# Reading a Binder for a Carrier Domain, Change by Change

At the heart of this site sits a serine at the start of a helix, the residue that in carrier domains typically holds the phosphopantetheine arm. Acidic side chains surround it, with greasy ones between them. The target is a carrier domain-containing protein from Actinomycetota, and the binder is an 85-residue minibinder.

Target sequence: MTDRIPSPSDKQADDVVSMLLAAIAEVAPELEPELADLDHDIDFWIELQLDSMDHLAVMTQLCEQTGREIPERDYPRLTTVNALRGYLTSEIT

Starting binder sequence: MEELVEKFIDYLKNLSDDQKYYWIFQFWLDAADEDDEEIREIYISIIKGIEALDKDSEKALETILKNAEKLRKLKREKRKKRRKQ

Computed backbone of the complex, before any changes:
């Protein structure tokens, strides 16, 4: 049990991270062992050497799983796990 | 994987012109930066498929998906070699 009652937004943020990592593992299963140690503040597209096909596939899966749309013009700002977590949990309109 | 492919197809069918330009540019950058000629040719084939989506969408989708699968297999093998080093 946690030391505090988690709020729905805390759970949502953890789910987004899990969905992103699962999307990466779906697209490139050979990278799954690296995901446990991935720094959430680095550019993971570069660190994991993910190309444009991987990028397209990961974002398609992530948008489907979250039910959100992310304009391609925002992709250059969404290069870290924490950036995507923040974007997908704070953009509720 | 069938679910991912179906969502991928739906995304490709609905690309706007701006989205096509975005991905064509991204794949072109990948091709320009790629040392492996076989992989570079795959990126170029994907670009041609995206360019053809308005002309013959069924053929274009087939081209993109076939080359995406080839790319995935080749990148997987390259990544396995790097990780074992």
């Amino acid at each position: 049990m946690t030391d505090r009652i988690p709020s729905p937004s805390d759970k949502q943020a953890d789910d987004v991270v899990s969905m992103l990592l699962a999307a990466i593992a779906e697209v490139a299963p050979e990278l799954e062992p690296e995901l446990a140690d991935l720094d959430h503040d680095i550019d993971f597209w570069i660190e994991l050497q993910l190309d444009s096909m991987d990028h397209l596939a990961v974002m398609t899966q992530l948008c489907e799983q979250t039910g959100r749309e992310i304009p391609e013009r925002d992709y250059p700002r969404l290069t870290t796990v924490n950036a995507l977590r923040g974007y997908l949990t704070s953009e509720i309109t | 994987m069938e679910e991912l492919v179906e969502k991928f197809i739906d995304y490709l069918k609905n690309l706007s012109d701006d989205q096509k330009y975005y991905w064509i540019f991204q794949f072109w950058l990948d091709a320009a930066d790629e040392d492996d000629e076989e992989i570079r040719e795959i990126y170029i084939s994907i670009i041609k498929g995206i360019e053809a989506l308005d002309k013959d969408s069924e053929k274009a989708l087939e081209t993109i998906l076939k080359n995406a699968e080839k790319l995935r297999k080749l990148k997987r093998e390259k990544r396995k070699k790097r990780r074992k080093q």

The serine is the target's Ser52. Around it lie the target's acids Glu30, Glu34, Asp51, Asp54 and Glu72, and its hydrophobic residues Val27, Leu31, Met53, Leu56 and Tyr75. In the starting design, helix 2 of the binder covers Ser52 with Trp23, Gln26, Phe27 and Asp30. Helix 1 lies along Met53 and Leu56, helix 3 reaches Asp51 and Met53, and helix 4 brings a row of basic residues to the acids.

Every verdict on binding here is a prediction resting on how a modelled interface scores; the structures are computed too, and nothing has been measured. Each trial is compared with the baseline, the best design so far.

## Trial 1: Y11K

The change replaces Tyr11, on the binder's helix 1, with lysine. The new design is expected to be a stronger binder, and it becomes the baseline. Tyr11 rests against the target's Leu56 and hydrogen-bonds to its Glu72. Lys11 keeps the Leu56 contact and forms a salt bridge with Glu72. A likely reason is that a positive charge suits this acid better than a neutral hydroxyl does.

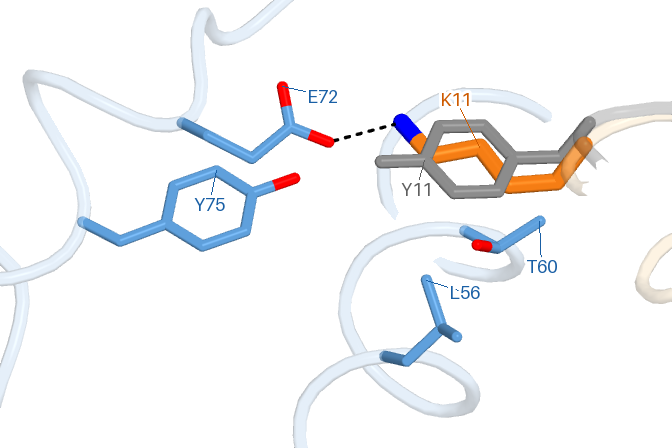
Y11K beside the target's Leu56, Thr60, Glu72 and Tyr75, with the old side chain gray, the new one orange and the target's residues blue. These views use one predicted model apiece and draw its polar contacts as dashes; the text goes by what most predictions agree on, which may be fewer bonds.

## Trial 2: Q19N + W23T + F27I + Y43H

Three changes fall on helix 2 and one, Y43H, on helix 3. Together they are expected to make a far weaker binder, so the baseline stays. Before the changes, Trp23 spans the target's Ser52, His55, Leu56, Glu72 and Tyr75, Phe27 covers Ser52 and Met53, Gln19 bonds to Glu72, and Tyr43 bonds to Asp51. Afterwards the model gives no trustworthy placement, so there are no new contacts to read. Losing two large aromatic side chains probably hurts, but the trial cannot divide the blame.

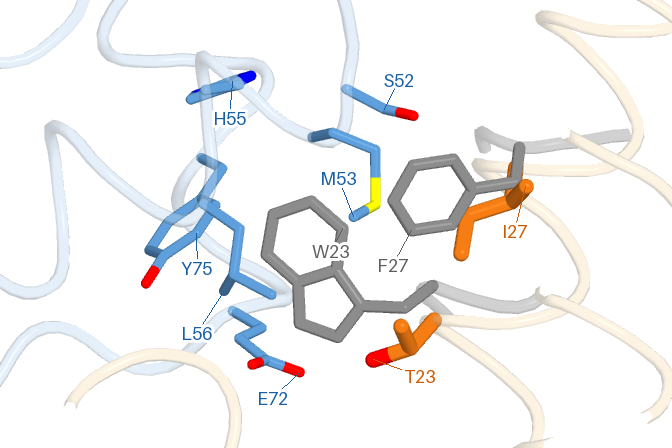
W23T and F27I near the target's Ser52, Met53, His55, Leu56, Glu72 and Tyr75.

## Trial 3: Y22F

This change removes only the hydroxyl of Tyr22, on helix 2. The result is expected to bind about as well as the baseline, which is kept. Both the tyrosine and the phenylalanine lie against the target's Glu72 and Tyr75, so the aromatic ring appears to matter more here than the hydroxyl. Elsewhere, the binder's Leu4 loses its contact with Val27.

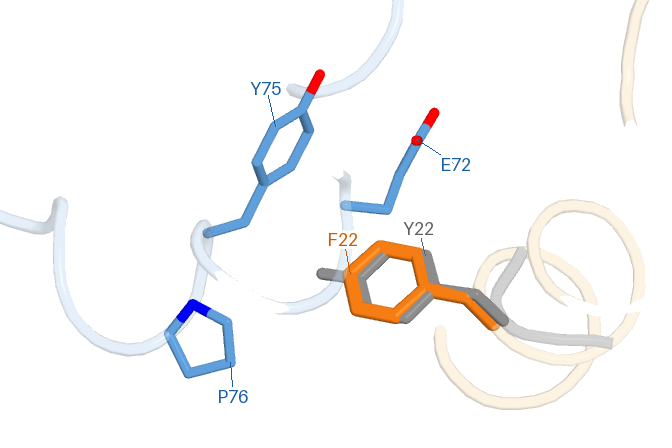
Y22F facing the target's Glu72, Tyr75 and Pro76.

## Trial 4: Q19R + Y22F

Here Y22F returns with a second helix 2 change, Q19R. The pair is expected to be a far weaker binder, and the baseline holds. Arg19 gains salt bridges with the target's Glu69 and Glu72, but Lys11 loses its own with Glu72, and Phe22 no longer touches Tyr75. Two basic residues may be competing for one acid. Since Y22F alone changes little, suspicion falls on Arg19 in this setting.

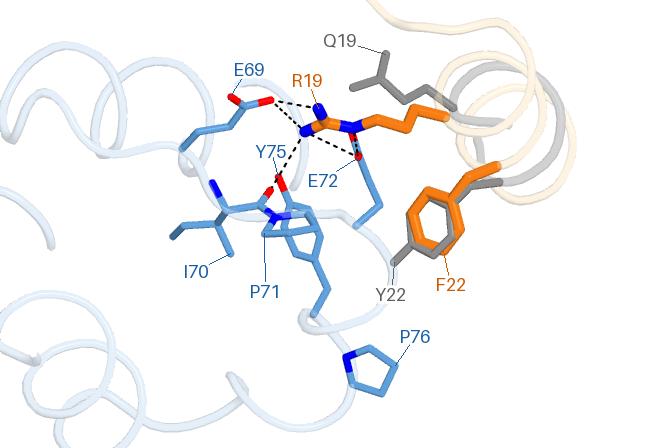
Q19R and Y22F near the target's Glu69, Ile70, Pro71, Glu72, Tyr75 and Pro76.

## Trial 5: F8H + K11L + R82V

Two changes sit on helix 1 and the third on helix 4. The combination is expected to be a weaker binder and is set aside. Phe8 fills space against the target's Met53 and Leu56, whereas His8 only grazes Ala57. Leu11 touches Leu56 and Thr60 but cannot pair with Glu72 as Lys11 does. Val82 has little left of Arg82's contact with Gln49. Lost hydrophobic cover and lost charge pairing both fit the result, and neither is isolated.

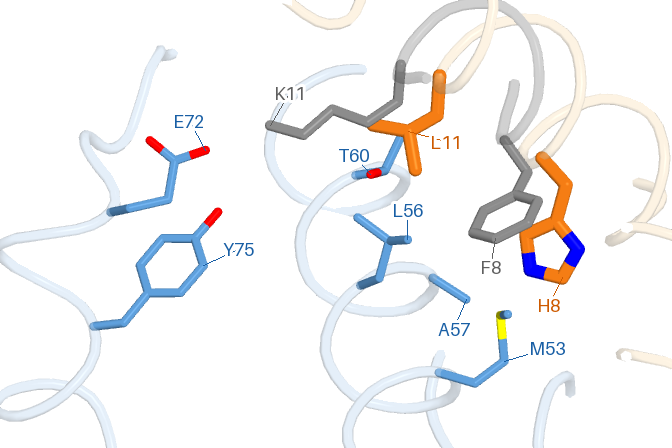
F8H and K11L by the target's Met53, Leu56, Ala57, Thr60, Glu72 and Tyr75.

## Trial 6: R76Y + R79V

Both changes remove an arginine from helix 4. The design is expected to match the baseline closely, and the baseline stays. Arg76 pairs with the target's Glu30, while Arg79 pairs with Glu30 and Asp54 and hydrogen-bonds to the backbone of Gln49. Tyr76 and Val79 keep only contact with Glu30. However, the binder's Arg72 now forms a salt bridge with Glu30, which may make up for part of the loss.

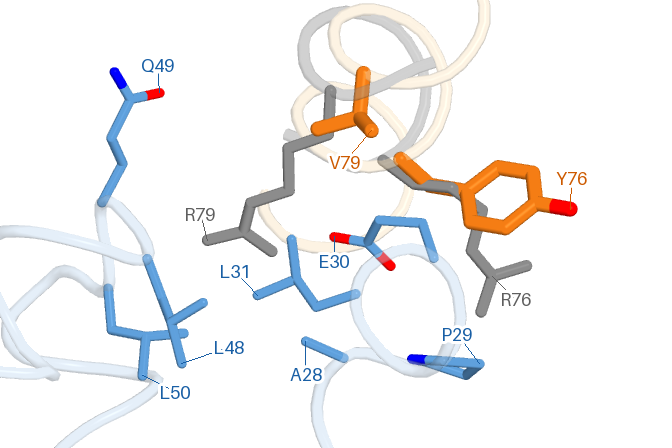
R76Y and R79V around the target's Ala28, Pro29, Glu30, Leu31, Leu48, Gln49 and Leu50.

## Trial 7: F27D + K75R + R76K + R82Q

One change lies on helix 2 and three on helix 4. This set is expected to be a far weaker binder, so the baseline is unchanged. Phe27 starts out against the target's Ser52 and Met53, Lys75 pairs with Asp51, Arg76 pairs with Glu30, and Arg82 touches Gln49. The model finds no reliable placement for the variant. F27D is a plausible culprit, because it puts a negative charge where a ring met a hydrophobic methionine, close to the target's acids.

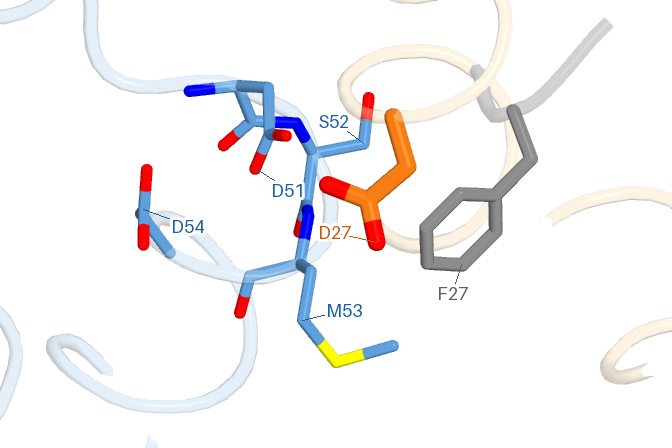
F27D, laid onto the earlier design's pose, near the target's Asp51, Ser52, Met53 and Asp54.

## Trial 8: L15M + Y22F + R83L

The changes fall in the loop after helix 1, on helix 2 and on helix 4. Together they are expected to make a stronger binder, and all three enter the baseline. Residue 15 has no steady target contact before or after. Phe22 keeps Tyr22's contacts with Glu72 and Tyr75. Arg83 gives up its salt bridge with the target's Glu34, and Leu83 simply lies against that residue. The contacts do not explain the gain, though Y22F alone made little difference earlier.

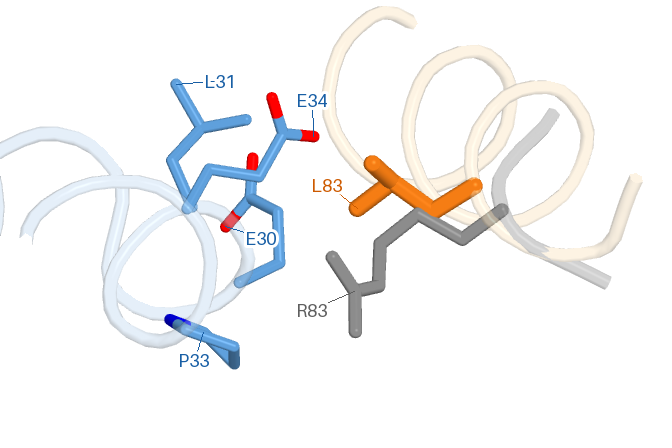
R83L beside the target's Glu30, Leu31, Pro33 and Glu34.

## Trial 9: K7E + K11T + D30Q + R72Q

These changes touch helices 1, 2 and 4. The design is expected to be a weaker binder, and the baseline stands. Glu7 faces the target's Glu64, negative against negative, where Lys7 was compatible. Thr11 only grazes Leu56 and Thr60 and loses the salt bridge with Glu72. Gln30 keeps Asp30's hydrogen bonds to Ser52, and Gln72 gains one to the backbone of Val27. The likeliest problem is positive charge lost opposite acids, although four changes are mixed here.

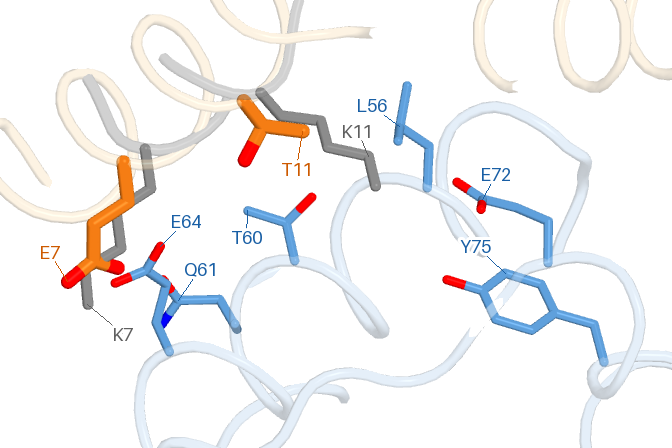
K7E and K11T near the target's Leu56, Thr60, Gln61, Glu64, Glu72 and Tyr75.

## Trial 10: Q19R + Y43F + K75M + R76K

The four changes span helices 2, 3 and 4. They are expected to give a stronger binder, and all join the baseline. Arg19 adds a salt bridge with the target's Glu72. Phe43 stays against Asp51 without Tyr43's hydrogen bond, Met75 only grazes Gln49 and Asp51, and Lys76 touches Glu30 without a salt bridge. Leu4 also reaches Met53 and Ala57. Arg19's charge may help, yet the same residue appeared in a far weaker design in trial 4, so its value seems to depend on its surroundings.

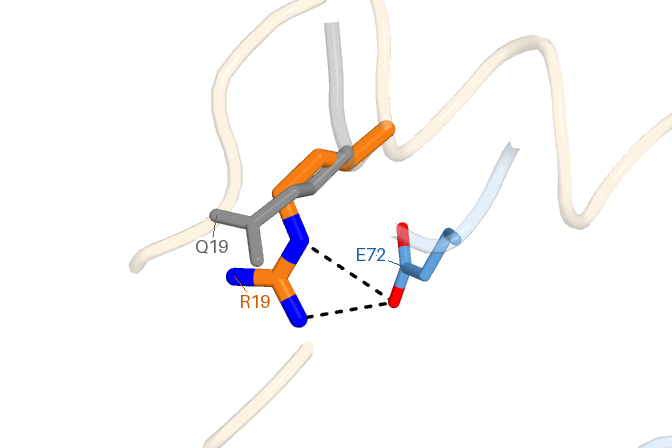
Q19R facing the target's Glu72.

## Trial 11: L12I + R82K

One change is on helix 1 and the other on helix 4. The pair is expected to be a stronger binder and becomes the baseline. Residue 12 has no steady target contact in either form. Arg82 pairs with the target's Glu34 and bonds to Gln49; Lys82 instead bonds to the backbone of Glu47 while still resting on Gln49. The contacts trade rather than clearly improve, so they do not settle why the prediction rises.

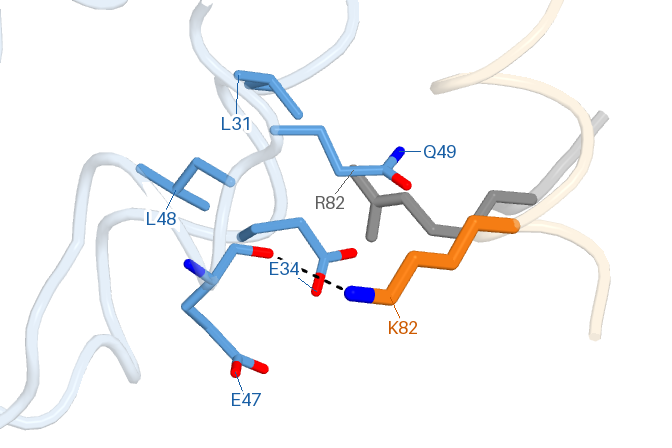
R82K among the target's Leu31, Glu34, Glu47, Leu48 and Gln49.

## Trial 12: R19Q + K76R + K82R

These changes restore earlier residues on helices 2 and 4. The result is expected to be a weaker binder, and the baseline remains. Gln19 swaps a salt bridge with the target's Glu72 for a hydrogen bond, while Arg76 and Arg82 regain salt bridges with Glu30 and Glu34. Met75 and Lys78 lose contact with Gln49. More charge pairs on helix 4 do not bring a better prediction, and the contacts leave the reason open.

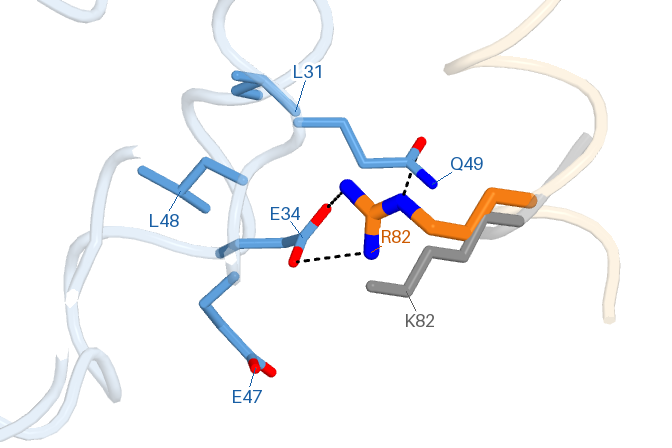
K82R among the target's Leu31, Glu34, Glu47, Leu48 and Gln49.

## Trial 13: K11M + Q26H + A68P + R79L

The changes are spread over helices 1, 2 and 4. The design is expected to be a far weaker binder and is not kept. In the baseline, Lys11 lies on the target's Leu56 and Thr60, Gln26 hydrogen-bonds to Ser52 through its own backbone, Ala68 touches Met53, and Arg79 pairs with Glu30 and Asp54. The variant has no dependable modelled placement. Proline tends to disrupt helices, so A68P is a reasonable suspect, but not a proven one.

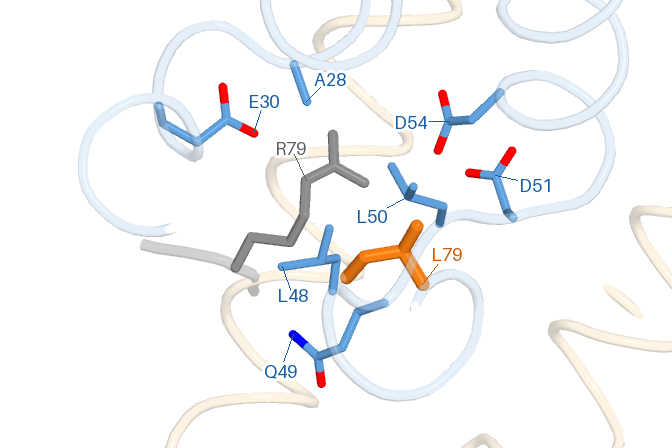
R79L, laid onto the earlier design's pose, near the target's Ala28, Glu30, Leu48, Gln49, Leu50, Asp51 and Asp54.

## Trial 14: R19Q + F22Y + K82R

Two changes are on helix 2 and one on helix 4. The combination is expected to be a far weaker binder, leaving the baseline in place. Tyr22 still meets the target's Glu72 and Tyr75 but loses Pro76. Gln19 again hydrogen-bonds to Glu72 instead of pairing by charge, and Arg82 again pairs with Glu34. These modest shifts do not account for so large a predicted drop.

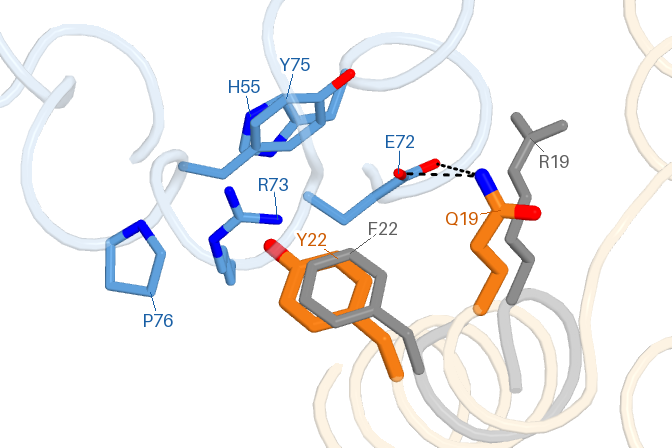
R19Q and F22Y near the target's His55, Glu72, Arg73, Tyr75 and Pro76.

## Trial 15: L83Y

This change puts a larger, aromatic side chain near the end of helix 4. It is expected to bind about as well as the baseline, which is retained. Leu83 lies against the target's Glu34. Tyr83 does too, and it adds contact with Leu31 and a hydrogen bond to the backbone of Glu47. The extra contacts bring no predicted gain, and the model does not show why.

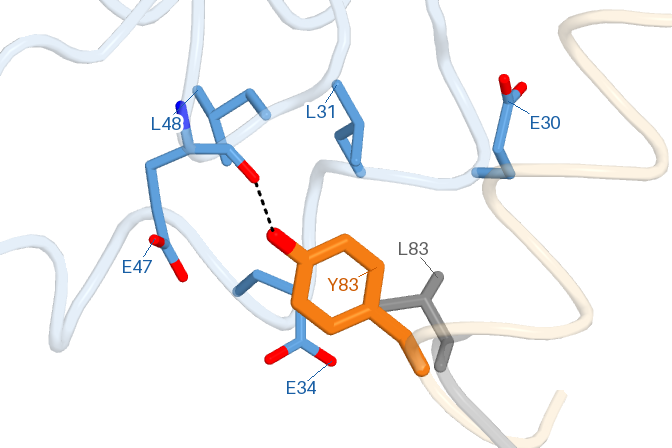
L83Y beside the target's Glu30, Leu31, Glu34, Glu47 and Leu48.

## Trial 16: R19F

This change tests position 19, on helix 2, by itself. The variant is expected to be a weaker binder, so the baseline is kept. Arg19 forms a salt bridge with the target's Glu72, whereas Phe19 only lies against it. The probable reason is that an uncharged ring cannot replace a positive charge beside an acid. Met75 and Lys78 also lose their contacts with Gln49.

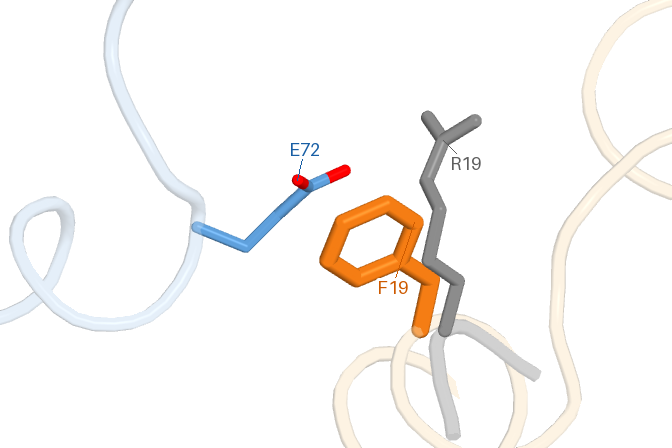
R19F facing the target's Glu72.

## The final design

The best design is the one reached in trial 11. It is expected to be a far stronger binder than the starting design, from which it differs by Y11K + L12I + L15M + Q19R + Y22F + Y43F + K75M + R76K + R82K + R83L.

Final binder sequence: MEELVEKFIDKIKNMSDDRKYFWIFQFWLDAADEDDEEIREIFISIIKGIEALDKDSEKALETILKNAEKLRKLMKEKRKKKLKQ

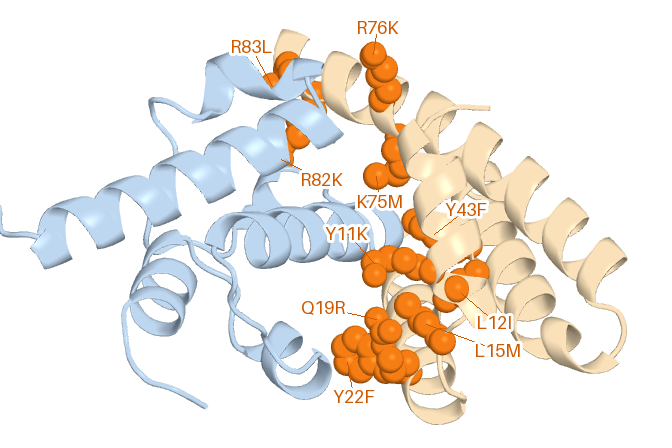
The whole final complex, target pale blue and binder pale orange, with the side chains that differ from the start as orange spheres.

## What this target wants from a binder

The predictions favor an aromatic centre on helix 2. Trp23 and Phe27 cover the target's Ser52 and Met53, and every design that replaces them is predicted far weaker, though always alongside other changes. Position 22 wants an aromatic ring; phenylalanine does as well as tyrosine when tested alone. Phe8 adds hydrophobic cover on Met53 and Leu56, and its one replacement, by histidine, came in a weaker mixed set.

Near the target's Glu72, the predictions favor positive charge. Lysine at 11 beats tyrosine in a clean test, and leucine, threonine and methionine there appear only in weaker combinations. Arginine at 19 beats phenylalanine in the final setting, but its failure in trial 4 warns that it depends on its neighbours.

Helix 4 is more forgiving. Leucine and tyrosine at 83 are predicted equal, and losing the arginines at 76 and 79 together costs little in trial 6. Lysine at 82 belongs to the best design, though it was never tested alone. Adding salt bridges here is no reliable route to a better prediction.

What to avoid follows with varying certainty: negative charge at 27 or 7, close to the target's acids, and proline at 68 within a helix. Each was seen only in a mixed set, so each deserves a test of its own.